# Redesigning a Minibinder Against an HTH arsR-Type Domain Protein, One Mutation at a Time

The target is an HTH arsR-type domain-containing protein from Candidatus Bathyarchaeota.

Target sequence: MTLQTSQQKMCFALNNPIRCWIIELLKSNSALSSHDLSNLLHISLGKCHYHLDNLTDLVKQDHENRYFLSKEGLKAFHLLVQT

Starting binder: QDAWTEEDERLLRARARAAGSSAAPLGRLLERVVEIWRSRPRLSPQVQLLASAIAARLHYLLQQRARMSAARIRSEARELRRRVERLERRARAQ

The two are predicted to dock like this:
């Protein structure tokens, strides 16, 4: 168990507005591809993948390579909406 | 580090400027958050997280502005102004 490491990973993942915005987009939509995300975010596909890689356990991919929030991703969303 | 980059700042400023008159309150709030971020070397990780969350919400709402009524925009801006003011207080207390 690495509780401090898990908290560090979530804080690191959320300490960027693009990654916070990805969390919000995936909460508002059932699933989005990296191409959908890169277009909505107005960033290159490569930068989009970089941010998705830094979200790790907060997002999952389905069989069609679309991203959605994991249970930890849903927790991250609720953290974002609190003051 | 992996916090906001200069590229992220330019993106957010461009979104704020593109708000137009109908969403100007949201654009002004986003510019205030970006200005706080410019002093980020002195911000705690908790304040950096709050700034990132508020900027993300503002950016999302600005993307949705064509689908929002003027009344909805004003309501969202009031709620976010309170969050931005709290962010500014926390940043000043650092």
């Amino acid at each position: 168990m690495t509780l401090q490491t898990s908290q560090q990973k979530m804080c690191f993942a959320l300490n960027n507005p693009i990654r916070c915005w990805i969390i919000e987009l995936l909460k508002s939509n059932s699933a989005l591809s990296s191409h959908d995300l890169s277009n909505l975010l107005h960033i290159s596909l490569g930068k989009c993948h970089y941010h998705l890689d830094n979200l790790t356990d907060l997002v999952k991919q389905d069989h069609e390579n679309r991203y959605f929030l994991s249970k930890e991703g849903l927790k991250a969303f609720h953290l974002l909406v609190q003051t | 580090q992996d916090a906001w980059t200069e590229e992220d700042e330019r993106l957010l400023r461009a979104r704020a400027r593109a708000a137009g008159s109908s969403a100007a309150p949201l654009g002004r709030l986003l510019e205030r958050v970006v200005e706080i971020w410019r002093s980020r070397p002195r911000l705690s990780p908790q304040v950096q997280l709050l700034a990132s969350a508020i900027a993300a919400r503002l950016h999302y709402l600005l993307q949705q502005r064509a689908r929002m009524s003027a009344a909805r925009i004003r309501s969202e801006a009031r709620e976010l102004r309170r969050r931005v003011e709290r962010l500014e207080r926390r940043a000043r207390a650092q």

Every structure here is a computed model, and whether a mutation strengthens, weakens or preserves binding was likewise judged by computation, not measured.

1. Trial 1 is R65S, on helix 3 of the binder. Binding with R65S is predicted to hold at about the same level, so the starting design remains the incumbent. The binder's R65 has no lasting contact with the target, and neither does S65. Giving up a long, charged side chain for a small polar one therefore costs nothing visible at this position. Elsewhere in the model, the binder's R15 gains a hydrogen bond to the target's H42, while the binder's D2 loses its salt bridge with the target's R19. The likely reason for the flat result is that position 65 sits outside the working interface.

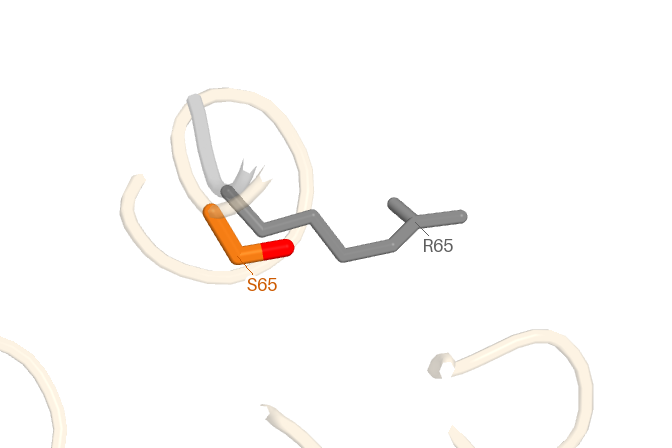
Close-up of R65S, with the old side chain in gray, the new one in orange and the target in blue; no target residue is close enough to be drawn. These views use one predicted model apiece and draw its polar contacts as dashes; the discussion ignores those that don't recur across predictions.

2. Trial 2 is A3V, in the loop at the start of the binder. A3V likely makes the binder a much tighter binder than the incumbent, and it is carried forward. A3 only brushes the target's N15 and N16. V3 instead packs against the target's Y50, and its backbone makes a hydrogen bond to the same residue. The neighbors shift too: the binder's W4 now packs on the target's N16 and I18, and the binder's T5 hydrogen-bonds to the target's K47. A plausible reason is that valine's larger nonpolar side chain gives the aromatic ring of Y50 something to rest against, which alanine is too small to do.

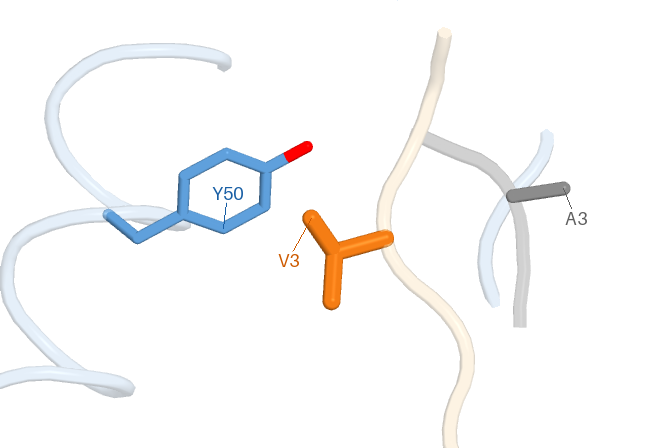
Close-up of A3V, with the old binder laid onto the new pose and the target's Y50 drawn.

3. Trial 3 is A56D, on helix 3 of the binder. When introduced into this binder, A56D is predicted to impair binding to the target, and by a wide margin. The incumbent stays. A56 packs on the target's C20 and W21, a snug and mostly nonpolar patch. With D56 the model is too uncertain for its contacts to be read. The probable trouble is a negative charge placed against a nonpolar surface, with the target's own acidic E24 close by.

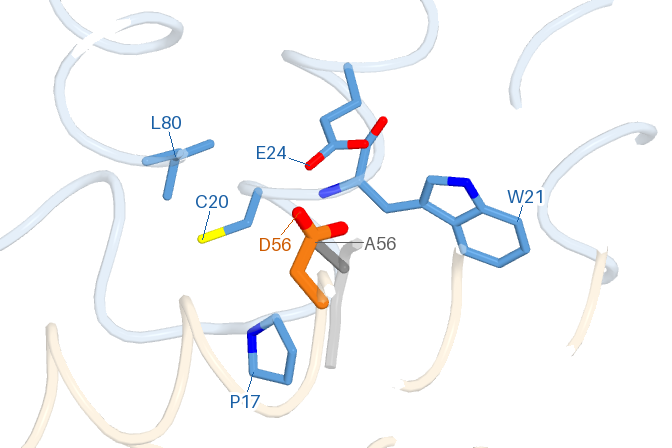
Close-up of A56D, with the target's P17, C20, W21, E24 and L80 drawn.

4. Trial 4 is L12Y, on helix 1 of the binder. Binding with L12Y is expected to worsen greatly, and the incumbent is kept. L12 packs on the target's W21; Y12 packs on the target's P17 instead. Two contacts disappear elsewhere, that of the binder's W4 with the target's N16 and that of the binder's Y60 with the target's S28. Tyrosine is bulkier than leucine and carries a polar hydroxyl, so it may not fit the space that leucine fills beside W21.

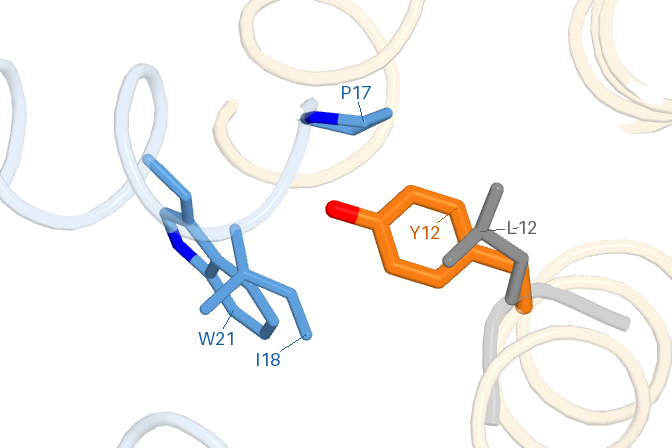
Close-up of L12Y, with the target's P17, I18 and W21 drawn.

5. Trial 5 is S52N, on helix 3 of the binder. S52N likely leaves a far looser binder than the incumbent, which stands. The side chain of S52 hydrogen-bonds to the backbone of the target's N16 and packs on N16 and P17. N52 keeps the packing on P17 but moves its hydrogen bonding to the backbone of L14 and N15. The binder's L49 gains packing on the target's T83, yet the binder's D2 loses its hydrogen bond to N16, and V3 loses both of its contacts with Y50. Asparagine can still hydrogen-bond, so its larger size is the likelier problem.

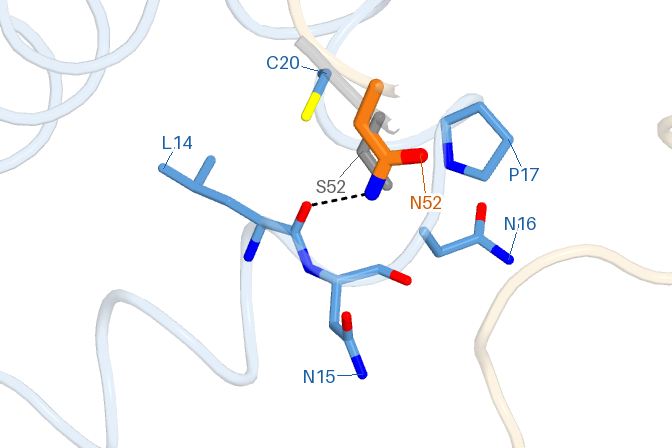
Close-up of S52N, with the target's L14, N15, N16, P17 and C20 drawn.

6. Trial 6 is V3Y, a return to the binder's opening loop. When introduced into this binder, V3Y is predicted to impair binding to the target severely, so V3 is retained. V3 packs on the target's Y50 and reaches it with a backbone hydrogen bond. Y3 does neither, and its backbone hydrogen-bonds to the target's N16 instead. The binder's D2 loses its hydrogen bonds to N16 and Y50, and the binder's D8 no longer packs on the target's I18. Tyrosine is probably too large here. Alongside trial 2, this suggests a site that favors a nonpolar side chain of middling size.

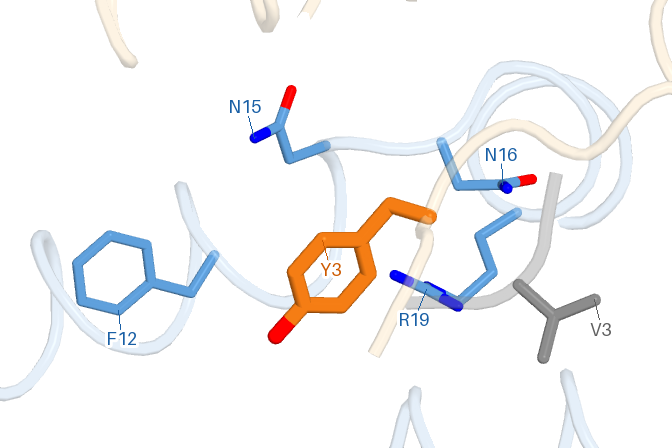
Close-up of V3Y, with the old binder laid onto the new pose and the target's F12, N15, N16 and R19 drawn.

7. Trial 7 is R86K, on helix 4 of the binder. Binding with R86K is predicted to worsen by a large margin, and the mutation is dropped. The side chain of R86 hydrogen-bonds to the backbone of the target's T83, whereas K86 finds no lasting partner. The binder's V3 also loses its contacts with Y50, and W4 its packing on N16. Both side chains are positively charged, so charge alone does not seem to be enough. Arginine offers more hydrogen-bonding groups than lysine, which may be what this spot needs.

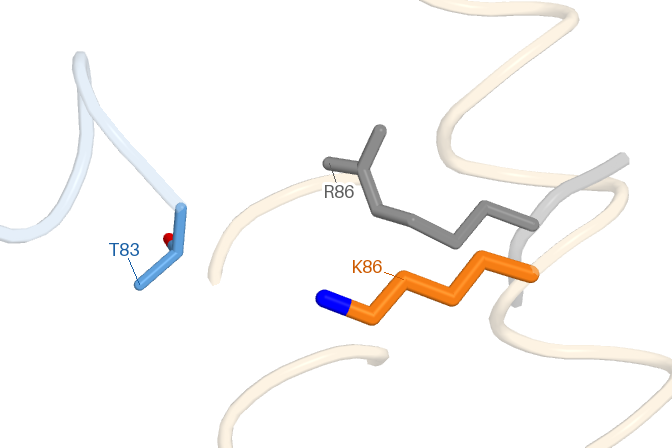
Close-up of R86K, with the target's T83 drawn.

8. Trial 8 is S52D, again at position 52 on helix 3. S52D likely makes the binder a far looser one than the incumbent, which is unchanged. In the incumbent, S52 hydrogen-bonds to the backbone of the target's N16 and packs on N16 and P17. With D52 the modelled pose is too unsure to say what replaces those contacts. Aspartate is larger than serine and adds a negative charge, and either change could upset such a close fit.

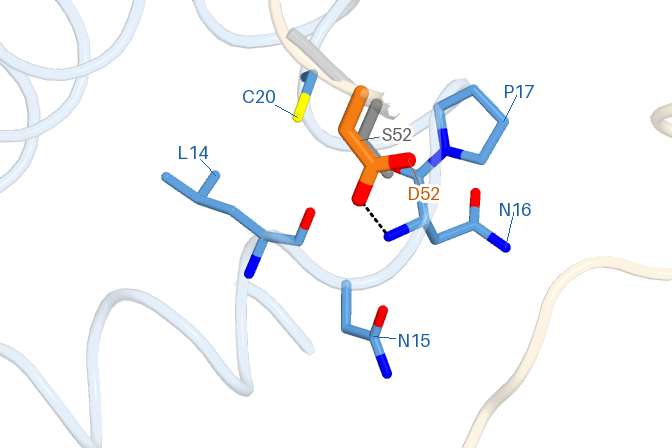
Close-up of S52D, with the target's L14, N15, N16, P17 and C20 drawn.

9. Trial 9 is D8S, on helix 1 of the binder. When introduced into this binder, D8S is predicted to impair binding to the target strongly, so D8 is kept. D8 forms a salt bridge with the target's K47 and packs on K47 and I18. S8 makes only glancing contact with the target's P17 and I18. The binder's D2 loses its hydrogen bond to N16, and V3 its contacts with Y50. The simplest explanation is the lost charge: serine is polar but cannot form a salt bridge with a lysine.

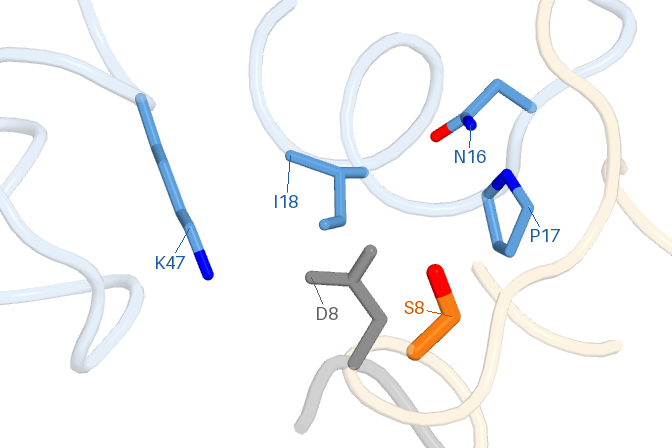
Close-up of D8S, with the target's N16, P17, I18 and K47 drawn.

10. Trial 10 is R83A, on helix 4 of the binder. Binding with R83A is expected to worsen greatly, and the incumbent carries on. The side chain of R83 hydrogen-bonds to the backbone of the target's L80 and T83. With A83 the model gives no trustworthy pose, but alanine's side chain cannot make hydrogen bonds at all. Losing those two is the probable cause.

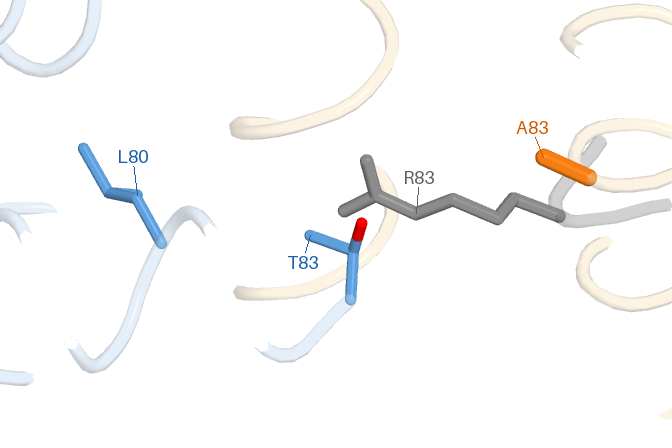
Close-up of R83A, with the target's L80 and T83 drawn.

11. Trial 11 is S52G, a further change at position 52 on helix 3. S52G likely yields a much looser binder than the incumbent, so S52 stays. Glycine has no side chain with which to replace serine's hydrogen bond to the backbone of N16 or its packing on N16 and P17, and the model settles on no reliable pose. Taken with trials 5 and 8, this suggests that the site needs a side chain that is both small and able to hydrogen-bond.

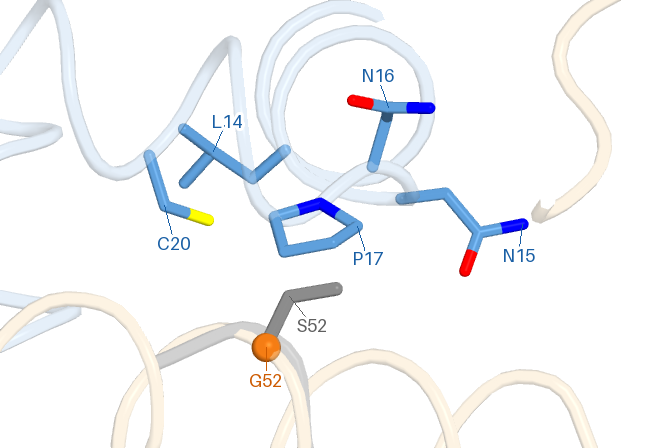
Close-up of S52G, with the target's L14, N15, N16, P17 and C20 drawn.

12. Trial 12 is A56G, at the helix 3 position seen in trial 3. When introduced into this binder, A56G is predicted to improve binding to the target, and it becomes part of the incumbent. A56 packs on the target's C20 and W21, while G56 touches P17, C20, W21 and E24 only lightly. The gains lie elsewhere: the binder's D2 packs on the target's F12, the binder's L12 on P17, and S52 on N15. Perhaps removing even a methyl group lets the neighboring residues settle closer.

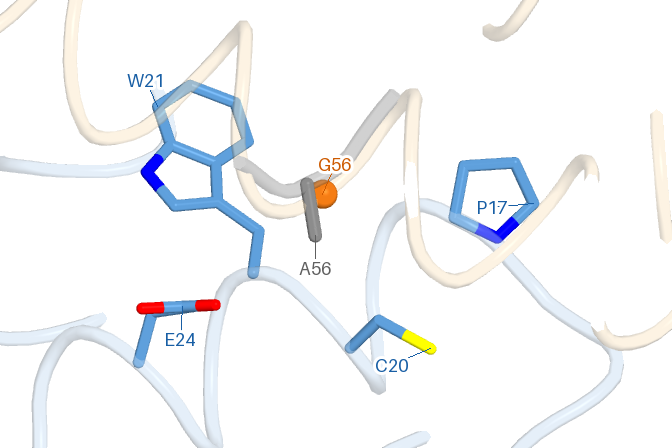
Close-up of A56G, with the target's P17, C20, W21 and E24 drawn.

13. Trial 13 is Q48L, on helix 3 of the binder. Binding with Q48L is predicted to worsen, and the incumbent holds its place. Both Q48 and L48 lie loosely beside the target's N15, so the direct contact hardly changes. What disappears is at the other end of the interface: D2's packing on F12 and V3's two contacts with Y50. A nonpolar side chain is a poorer match for the polar N15, but the contacts do not settle whether that is the cause.

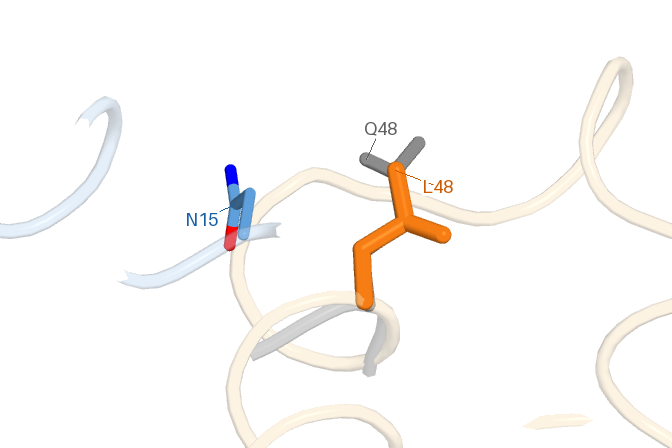
Close-up of Q48L, with the target's N15 drawn.

14. Trial 14 is H59L, on helix 3 of the binder. H59L likely makes the binder a tighter binder than the incumbent, and it is carried forward. H59 and L59 both pack on the target's W21. Around them, the binder's R15 gains packing on H42, and the binder's Q63 gains both packing on W21 and a hydrogen bond to it. In exchange, D2 loses its contacts with F12 and N16, and V3 its backbone hydrogen bond to Y50. The improvement may come from the new contacts around W21, though the model does not show why leucine brings them about.

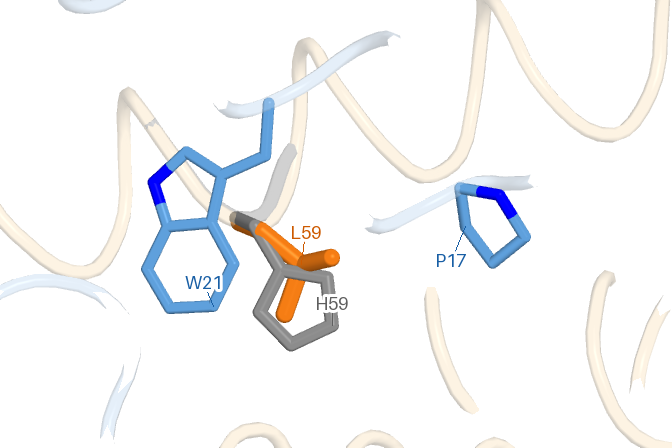
Close-up of H59L, with the target's P17 and W21 drawn.

15. Trial 15 is L59E, at the same position on helix 3. When introduced into this binder, L59E is predicted to have almost no effect on binding to the target, so L59 remains. E59 still packs on W21. D2 regains its hydrogen bond to N16 and V3 its contacts with Y50, while L12 loses its packing on P17 and R15 its packing on H42. These gains and losses may offset one another. A charged side chain is evidently tolerated here, so a nonpolar one does not appear essential.

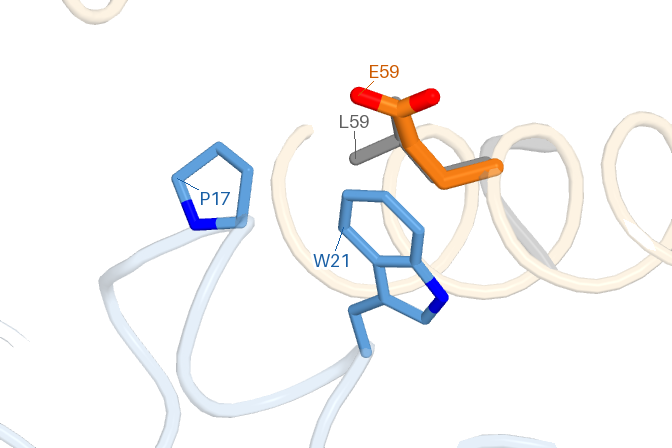
Close-up of L59E, with the target's P17 and W21 drawn.

16. Trial 16 is Y60L, next along helix 3. Binding with Y60L is predicted to hold at roughly the same level, and Y60 is kept. Y60 packs on the target's E24, L25 and S28 and hydrogen-bonds to S28. L60 keeps the packing on E24 and L25 but, having no hydroxyl, cannot make the hydrogen bond. Q63 trades its contacts with W21 for packing on the target's L40, while R15 now packs on W21 and the binder's R57 on E24. The new packing may make up for what is lost.

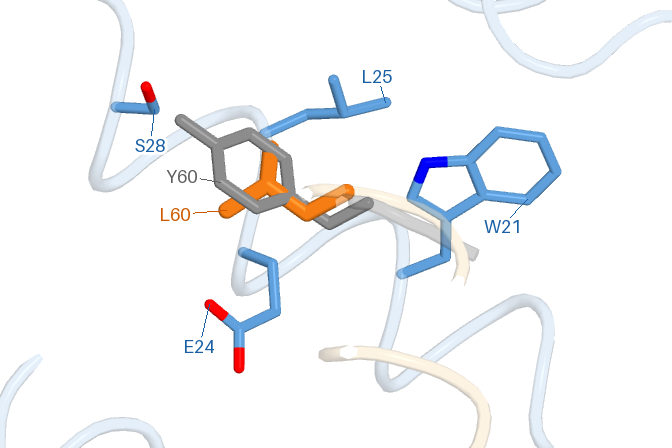
Close-up of Y60L, with the target's W21, E24, L25 and S28 drawn.

17. Trial 17 is L59F, on helix 3 once more. L59F likely makes the binder neither tighter nor looser than the incumbent, which is retained. F59 packs on W21 as L59 does, and also reaches P17. D2 and V3 regain the contacts with N16 and Y50 seen in trial 15, but L12 again loses P17. The larger aromatic ring may simply take over surface that L12 was covering.

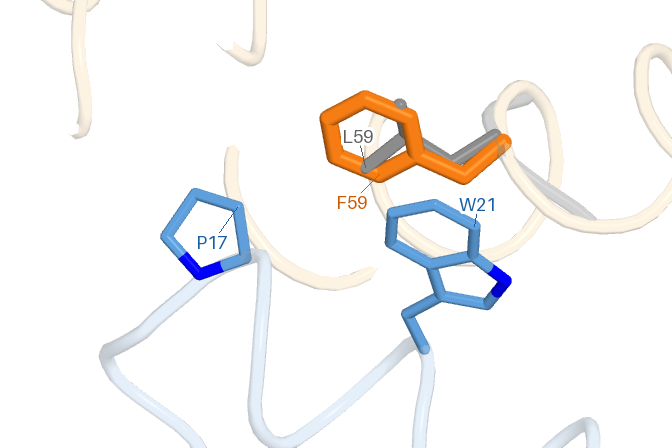
Close-up of L59F, with the target's P17 and W21 drawn.

The best design overall is the one reached in trial 14. It carries A3V, A56G and H59L, and is predicted to bind far better than the starting design.

Final binder: QDVWTEEDERLLRARARAAGSSAAPLGRLLERVVEIWRSRPRLSPQVQLLASAIAGRLLYLLQQRARMSAARIRSEARELRRRVERLERRARAQ

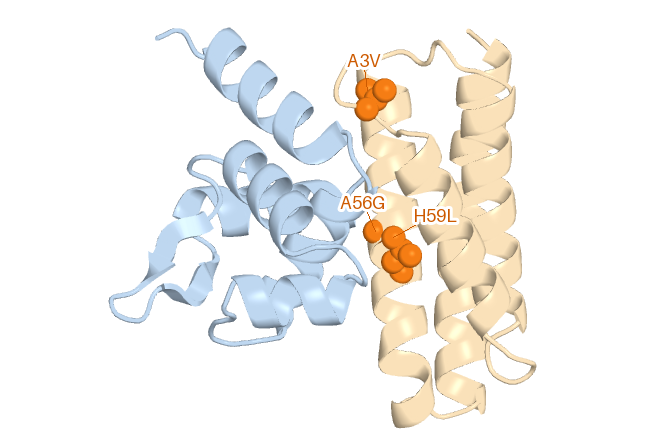
The whole final complex, with the target in pale blue, the binder in pale orange and the side chains that differ from the start as orange spheres.

What does this target want from a binder? The predictions favor a close-fitting helix 3 laid along the target's N15 to E24. At position 52 they favor serine, small and able to hydrogen-bond to the target's backbone; asparagine, aspartate and glycine all fare far worse. At position 56 they favor the least bulk, with glycine ahead of alanine and aspartate far behind. Position 59, over W21, is more forgiving: leucine, glutamate and phenylalanine rank about level, and leucine ranks above histidine. Position 60 accepts tyrosine or leucine.

Around this core, the predictions favor an acidic residue at position 8 to face K47, leucine rather than tyrosine at position 12, and arginine at positions 83 and 86 to hydrogen-bond near the target's end. In the opening loop, valine at position 3 does better than either alanine or tyrosine, although its contacts with Y50 come and go between models and are not a firm feature of the final one. Glutamine is preferred to leucine at position 48, for reasons that remain unclear, and position 65 seems free to change.

Several other contacts look useful in the final model but were never tested by mutation: W4 on P17, E7 with K47, R57 with E24, and Q63 with W21 and L40. They are reasonable to keep, with less confidence. The main things to avoid are extra bulk or charge where helix 3 sits closest, and the loss of side chains that pair with K47 or with the target's exposed backbone.